Q: What surface of the target does the binder cover?

A: A mostly helical patch, mixing hydrophobic and acidic side chains, on a HEPN domain-containing protein from Spirochaetia. All structures and binding effects here are computed, not measured, and may be mistaken.

Q: The target sequence is: MGEEQAKIHALNKIVSIIDEKASIYKNERKSMPNARAIAEKKLILDLIDDGMKLAKTILPKPVDLIKDLETLNKQFMNL

The starting nanobody, numbered sequentially rather than by an antibody scheme, is: QVQLVESGGGLVQAGGSLRLSCAASGSISSAKAAGWYRQAPGKQRELVAAIISGDLTNYGDFVKGRFTISRGNAKNTVYLQMNSLSVEDTAVYYCAASESPVLPYRFLYWGQGTQVTVSS

The predicted pose of the binder on its target:
Amino acid sequence: MGEEQAKIHALNKIVSIIDEKASIYKNERKSMPNARAIAEKKLILDLIDDGMKLAKTILPKPVDLIKDLETLNKQFMNL
Amino acid sequence: QVQLVESGGGLVQAGGSLRLSCAASGSISSAKAAGWYRQAPGKQRELVAAIISGDLTNYGDFVKGRFTISRGNAKNTVYLQMNSLSVEDTAVYYCAASESPVLPYRFLYWGQGTQVTVSS
């Protein structure tokens, strides 16, 4: 697997985790213990940051996905 | 399982119009976004149009107001109205859909494509 293909594969994995965790958090945060909600939010924000950094290194740049991640980051910073 | 089936492609003279349809089969009741991409031979697949939650739309720069994406009344069908077609619009057009409520451009479902050929 080439270096570029490896980046795409890694990005797809990170994005899948973000998607799942962010969806669960939005649906279930009111029923989470407070300590768990704080920790999970931080983990999600860290994953989004990692995903954005990785996505910006891919050619051609996945501009629509980067916009998704930036939007989600802003949403989670306000939760 | 979700399957997307494109229709409406074909041969059309330059300046003409086509309407592409994308029908979802299976359980796509939670689709949050749909879009059309195209790929000409030797070129990368590119966004033509997308429609996301709240019926917000996004178009590729080359569209320049000539194409319109819309949803059908039942929300399991998406259309692309293409007007003022030119030879440069010749490509295979693909329908795509996302179920992600948080990443609408994470398109996981793709159709097999429909050929659009514009003759001069």

The first candidate has L103F, Y105M and R106L in the binder's CDR3 loop. Tighter, looser or the same?

A: Binder L103 touches target D19, D68 and L69. Y105 meets target D64 and D68, and R106 lies against target V15 and S16, forming a salt bridge with D19. The prediction is looser. No reliable pose emerges, so the cause is unclear, and the start remains the running best.

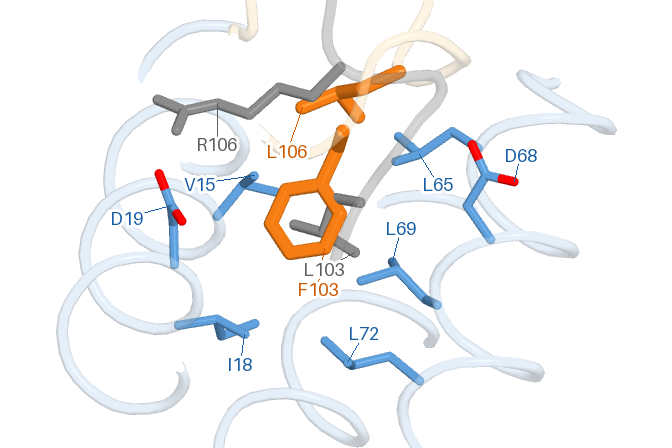
L103F and R106L are shown near target V15, D19 and L69, with old side chains gray, new ones orange and target residues blue. The close-ups each come from a single predicted structure, whose polar contacts are dashed; the description keeps to bonds found in a majority of the models.

Q: Should I worry about A34M with R106F?

A: Binder A34, in CDR1, has no steady contact, while R106 pairs with target D19. No, predicted binding improves greatly, and this becomes the running best. F106 rests on target L11, N12, V15 and L65. Binder L103 trades target D19 for V15, P101 picks up D19, and contacts with target P60 and K26 go. Covering hydrophobic surface probably outweighs the lost salt bridge, though M34, still without steady contact, could contribute indirectly.

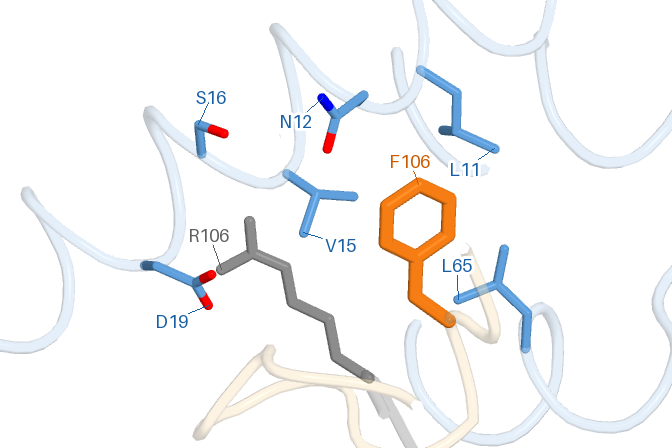
R106F is shown with target L11, N12, V15, D19 and L65.

Q: With those carried forward, does L103G with Y105F reduce binding?

A: Binder L103 now sits against target V15, D68, L69 and L72, and Y105's backbone hydrogen-bonds to D68. Yes, predicted binding falls sharply. The pose is uncertain, but glycine plausibly leaves that hydrophobic surface uncovered.

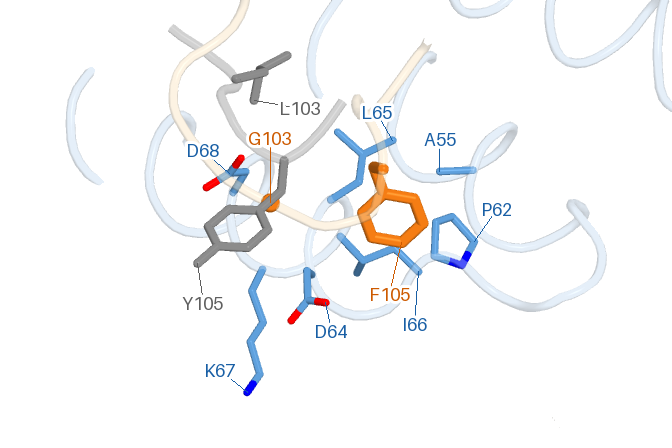
Y105F and L103G are overlaid on the earlier pose, with target D64, L65 and D68.

Q: What do L103P and Y105P do?

A: Both old residues touch target D68. The pair greatly weakens modelled binding, leaving no dependable pose. Proline lacks an amide hydrogen and restricts the backbone, so it may disrupt the loop and its bond to D68.

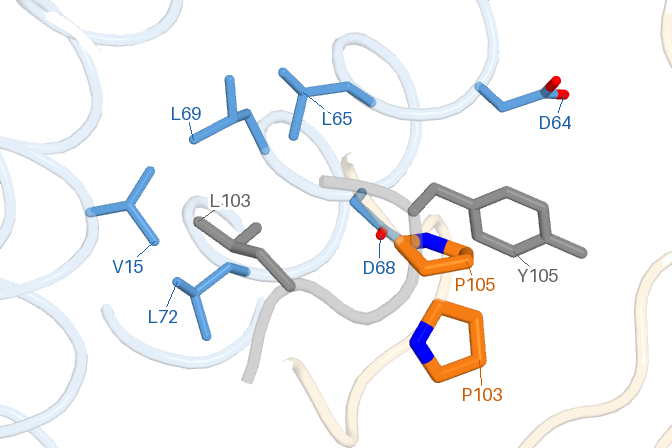
L103P and Y105P are overlaid on the earlier pose, with target V15, D64 and D68.

Q: What is the verdict on P101G, V102L and P104E?

A: Binder P101 touches target D19, V102 touches D19 and L72, and P104 touches D68. Much looser, by prediction, with no clear placement. Glycine may slacken the loop, and glutamate may be repelled by target D68.

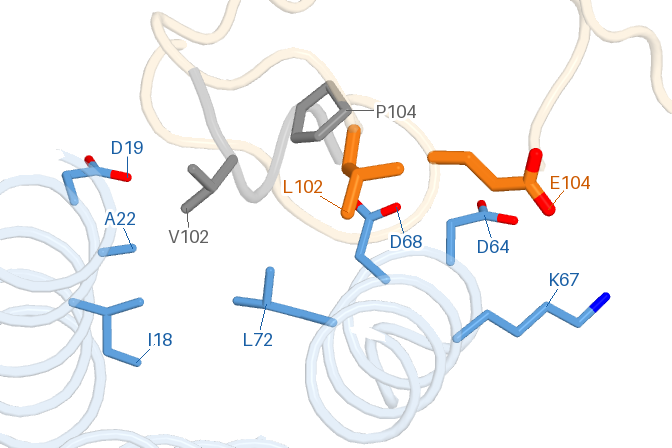
V102L and P104E are overlaid on the earlier pose, with target D19, D68 and L72.

Q: Is S100R with L103E cause for concern?

A: Binder S100 hydrogen-bonds to target D19, and L103 covers target leucines. Yes, binding is predicted to worsen greatly. The new contacts are unresolved, but burying a charge among leucines is probably costly.

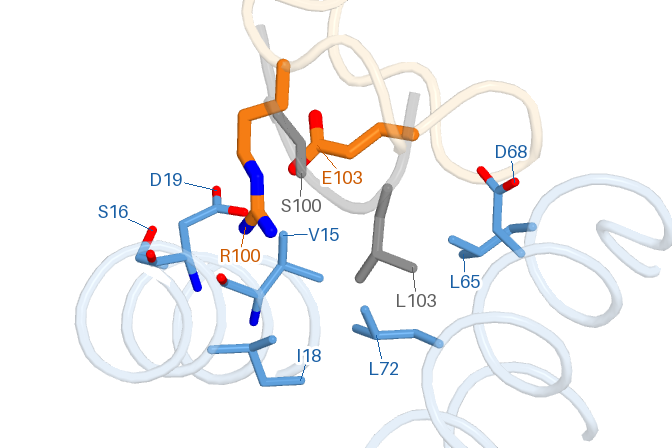
L103E and S100R are overlaid on the earlier pose, with target V15, D19 and L72.

Q: Does S100T with L103I reduce binding?

A: These replace the same serine at target D19 and leucine at target L69 and L72. Yes, computed binding drops steeply, without a trustworthy pose. Both replacements keep the chemistry but branch next to the backbone, which suggests that shape matters at one site or both.

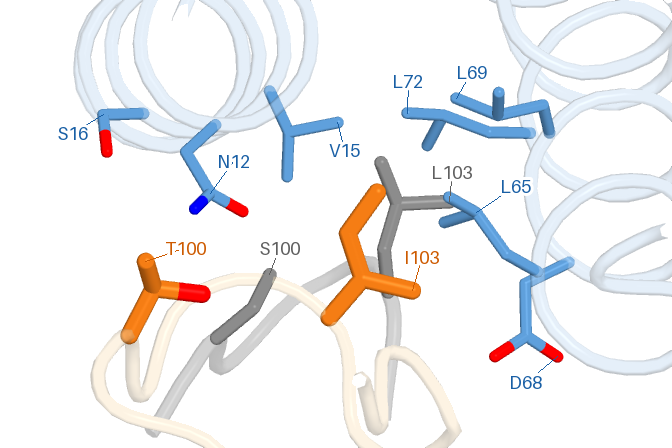
L103I and S100T appear with target V15, S16, L69 and L72.

Q: What comes of Y105P with F106W?

A: Binder Y105 meets target D64 and D68, while F106 covers L11, N12, V15 and L65. Predicted binding is much weaker. No pose is settled, though proline could again cost the backbone bond to D68.

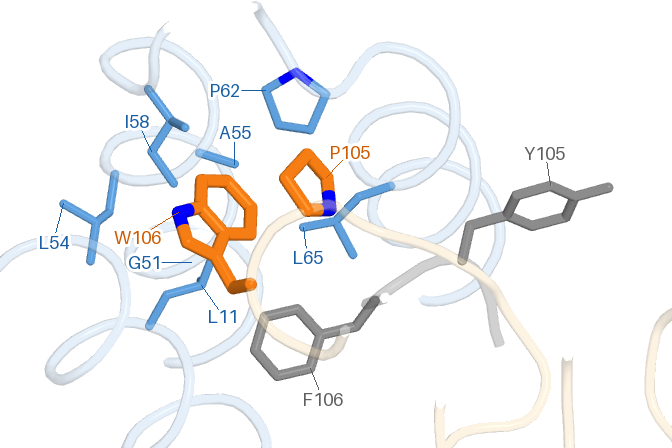
F106W and Y105P are overlaid on the earlier pose, with target L11, P62 and L65.

Q: And P104I, Y105P and F106W: tighter, looser or the same?

A: Binder P104 and Y105 share target D68, and F106 reaches target L11. Far looser is the prediction, and the placement is doubtful. Shifting the proline along by one residue may reshape the loop.

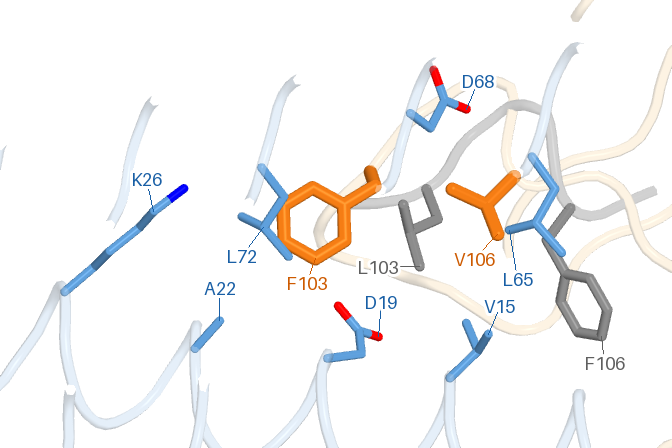
L103F and F106V appear with target V15, L65 and L72.

Q: Those replacements leave another pair to consider. Should L103F with F106V worry me?

A: Binder L103 and F106 both touch target V15. Yes, expected binding is far worse, with no firm pose. Both sites stay hydrophobic, so that property alone seems insufficient.

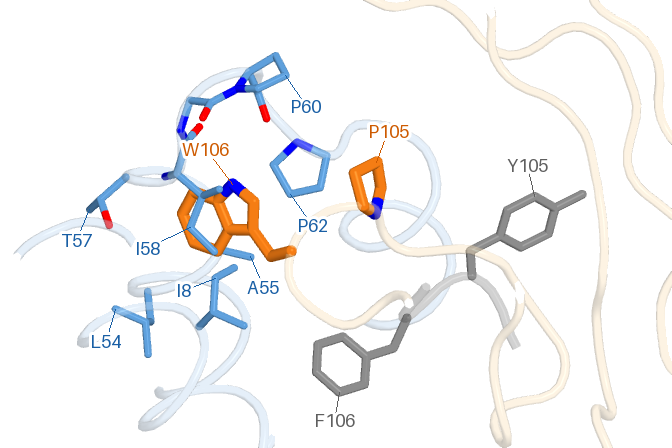
F106W and Y105P, from the candidate with P104I, are overlaid on the earlier pose, with target I8, I58 and P62.

Q: Do V102F, L103I and Y105K reduce binding?

A: Binder V102 and L103 share target L72, and Y105 lies on target D64 and D68. Yes, greatly, in the prediction. Lysine might seem suited to those acids, but without a credible pose the three effects cannot be separated.

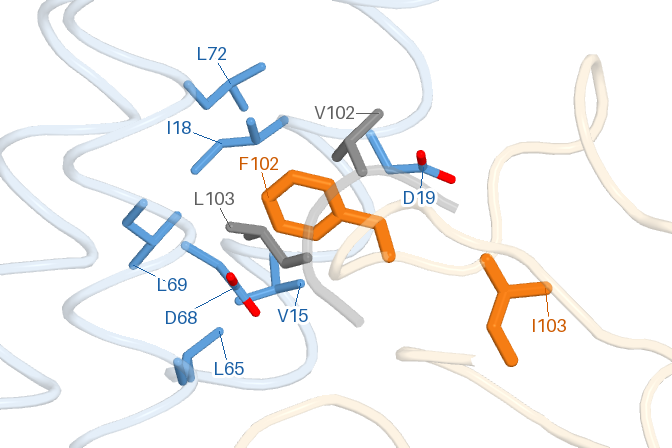
V102F and L103I appear with target I18, D19, L69 and L72.

Q: What do P101F and F106H do to binding?

A: Binder P101 rests on target D19, and F106 on the patch around target L11. They weaken predicted binding severely. The contacts are unknown, but the smaller, more polar histidine may cover that patch poorly.

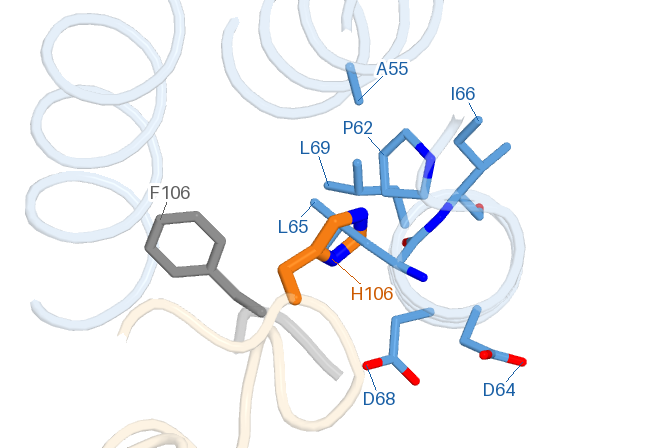
F106H is overlaid on the earlier pose, with target P62, L65 and L69.

Q: Your verdict on Y105F with F106W?

A: Binder Y105 contacts target D64 and D68, with F106 on neighboring L65. Much looser, as modelled, and no pose is convincing. The tyrosine hydroxyl may matter beside those acids, though this candidate does not isolate it.

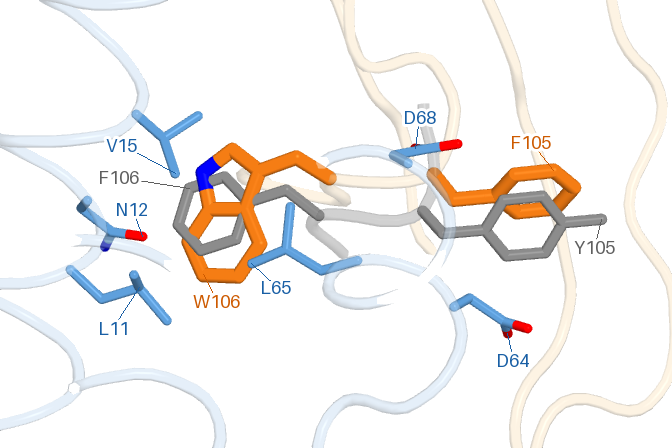
F106W and Y105F appear with target L11, N12, D64 and D68.

Q: Need I worry about S100N with Y105W?

A: Binder S100 hydrogen-bonds to target D19, and Y105's backbone to D68. Yes, predicted binding suffers badly. The geometry is unresolved, but both replacements are bulkier and might disturb those bonds.

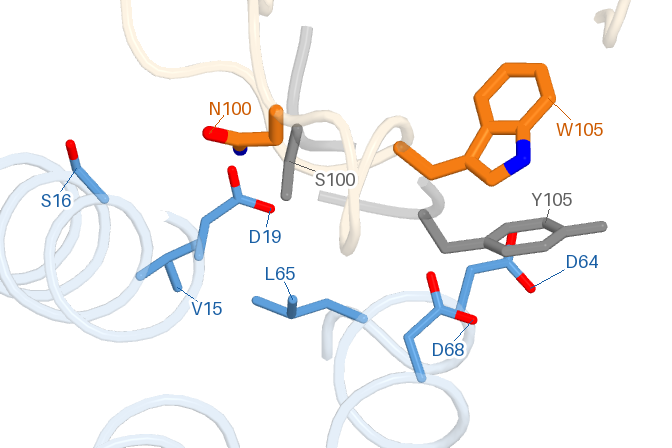
Y105W and S100N appear with target D19, D64 and D68.

Q: Does P101N with Y105M lower binding?

A: Binder P101 touches target D19, and Y105 spans D64 and D68. Yes, computed binding is far lower, with no secure placement. Flexible methionine may be a poor substitute for the tyrosine ring, though either replacement could be responsible.

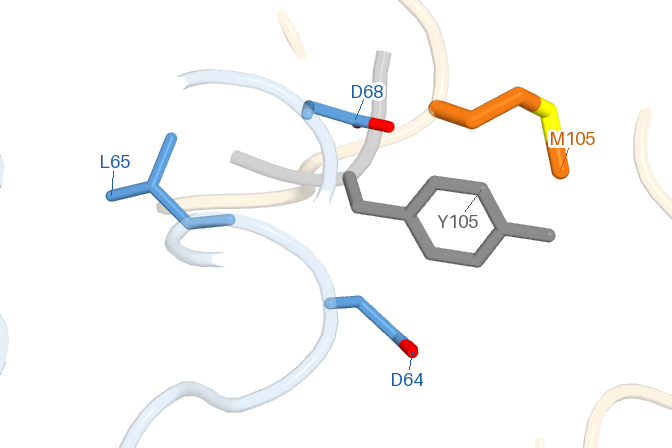
Y105M appears with target D64, L65 and D68.

Q: What is the effect of P101K with V102R?

A: Both old residues lie against target D19. Predicted binding weakens greatly, and the new contacts cannot be assigned. Positive charge near that acid is apparently not enough.

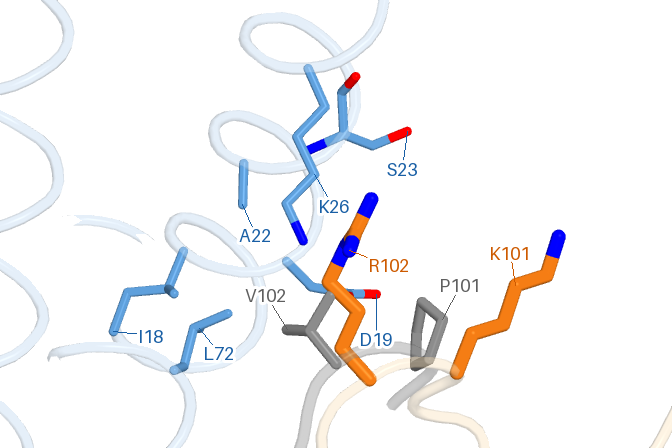
V102R and P101K appear with target D19, A22 and K26.

Q: Tighter, looser or the same for A31I, P101A and F106W?

A: Binder A31, in CDR1, has no steady contact. P101 touches target D19, and F106 covers L11, N12, V15 and L65. Tighter, by prediction, making this the running best.

W106 keeps those contacts, reaches target I8 and hydrogen-bonds to N12. A101 only grazes D19, and I31 makes no lasting contact. Binder V102 gains a backbone bond to target D19 and touches A22, and binder Y37 meets target D64, while P104 leaves D68.

Tryptophan's larger ring and its NH plausibly suit this patch. Its earlier losses all include a Y105 replacement, which may explain them, although A31I or P101A could also be helping here.

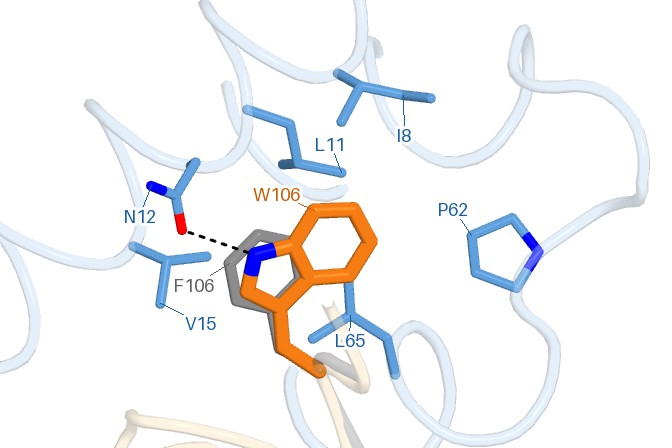
F106W appears with target I8, L11, N12, V15 and L65.

Q: Building on that, should I worry about L103P with L108T?

A: Binder L103 now touches target V15, I18, D68, L69 and L72, and L108 touches N12. Yes, binding is predicted to be far worse. No pose is reliable, but proline probably sacrifices much of the leucine's packing.

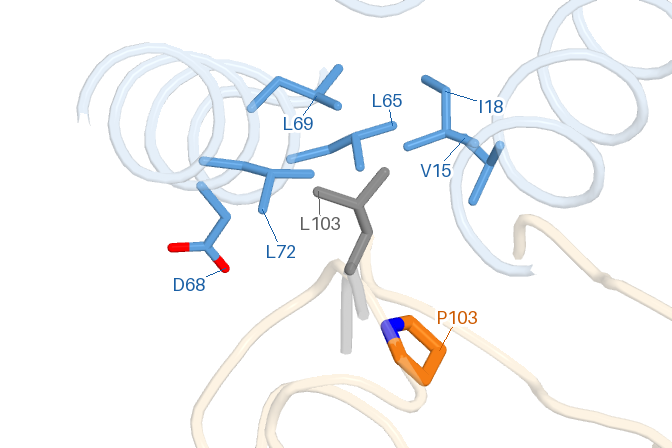
L103P appears with target V15, I18, L69 and L72.

Q: Do A101N, V102H and Y105N reduce binding?

A: Binder A101 brushes target D19, V102 meets D19, A22 and L72, and Y105 meets D64 and D68. Yes, predicted binding falls greatly. Yet N101's backbone bonds to target D19, H102 adds bonds to S23 and contact with K26, and N105 adds a bond to D68. Binder Y37 loses target D64, but the contacts do not readily explain so large a drop.

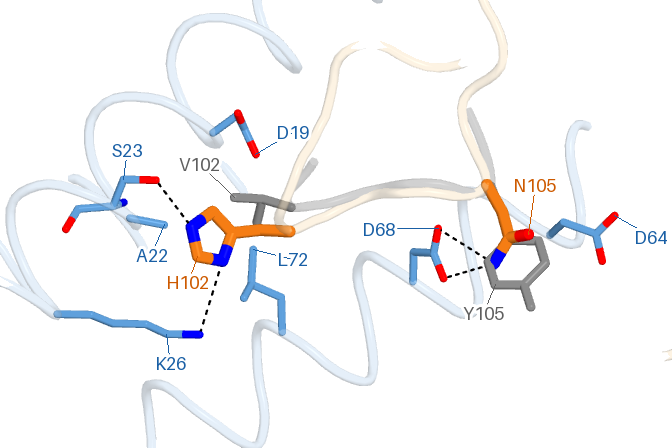
V102H and Y105N appear with target D19, S23, D64 and D68.

Q: Which candidate is best overall?

A: The one carrying A31I, A34M, P101A and R106W relative to the start. It is predicted to bind far better, with moderate confidence in its interface.

Its sequence is: QVQLVESGGGLVQAGGSLRLSCAASGSISSIKAMGWYRQAPGKQRELVAAIISGDLTNYGDFVKGRFTISRGNAKNTVYLQMNSLSVEDTAVYYCAASESAVLPYWFLYWGQGTQVTVSS

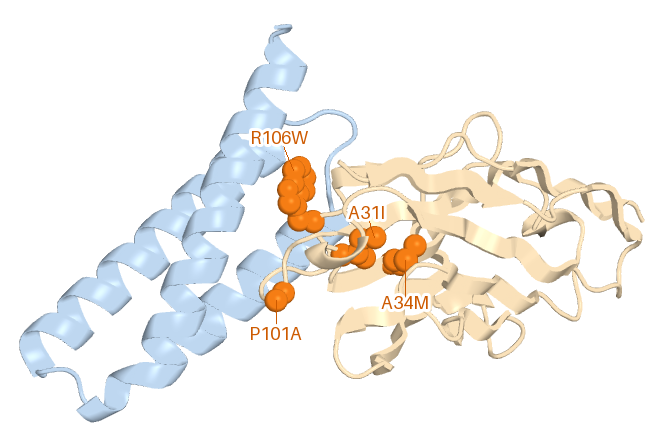
The whole final complex shows the target pale blue and the binder pale orange, with side chains that differ from the start as orange spheres.

Q: What does this target want from a binder?

A: The predictions favor a CDR3 with two hydrophobic anchors. One is a large aromatic at 106, tryptophan in the best design, over target I8, L11, N12, V15 and L65. The other is leucine at 103, against target V15, I18, L69 and L72.

Around them, they favor small S100 and V102 bonding to target D19, and Y105 against target D64 and D68. Binder framework residues Y37 and L47 also meet D64, and L108 touches target N12.

Every candidate replacing S100, V102, L103, P104 or Y105 fares worse, even with similar side chains, though none tests a replacement alone. The predictions argue against new prolines, glycines or charges in this loop, and against giving up its fit for extra hydrogen bonds.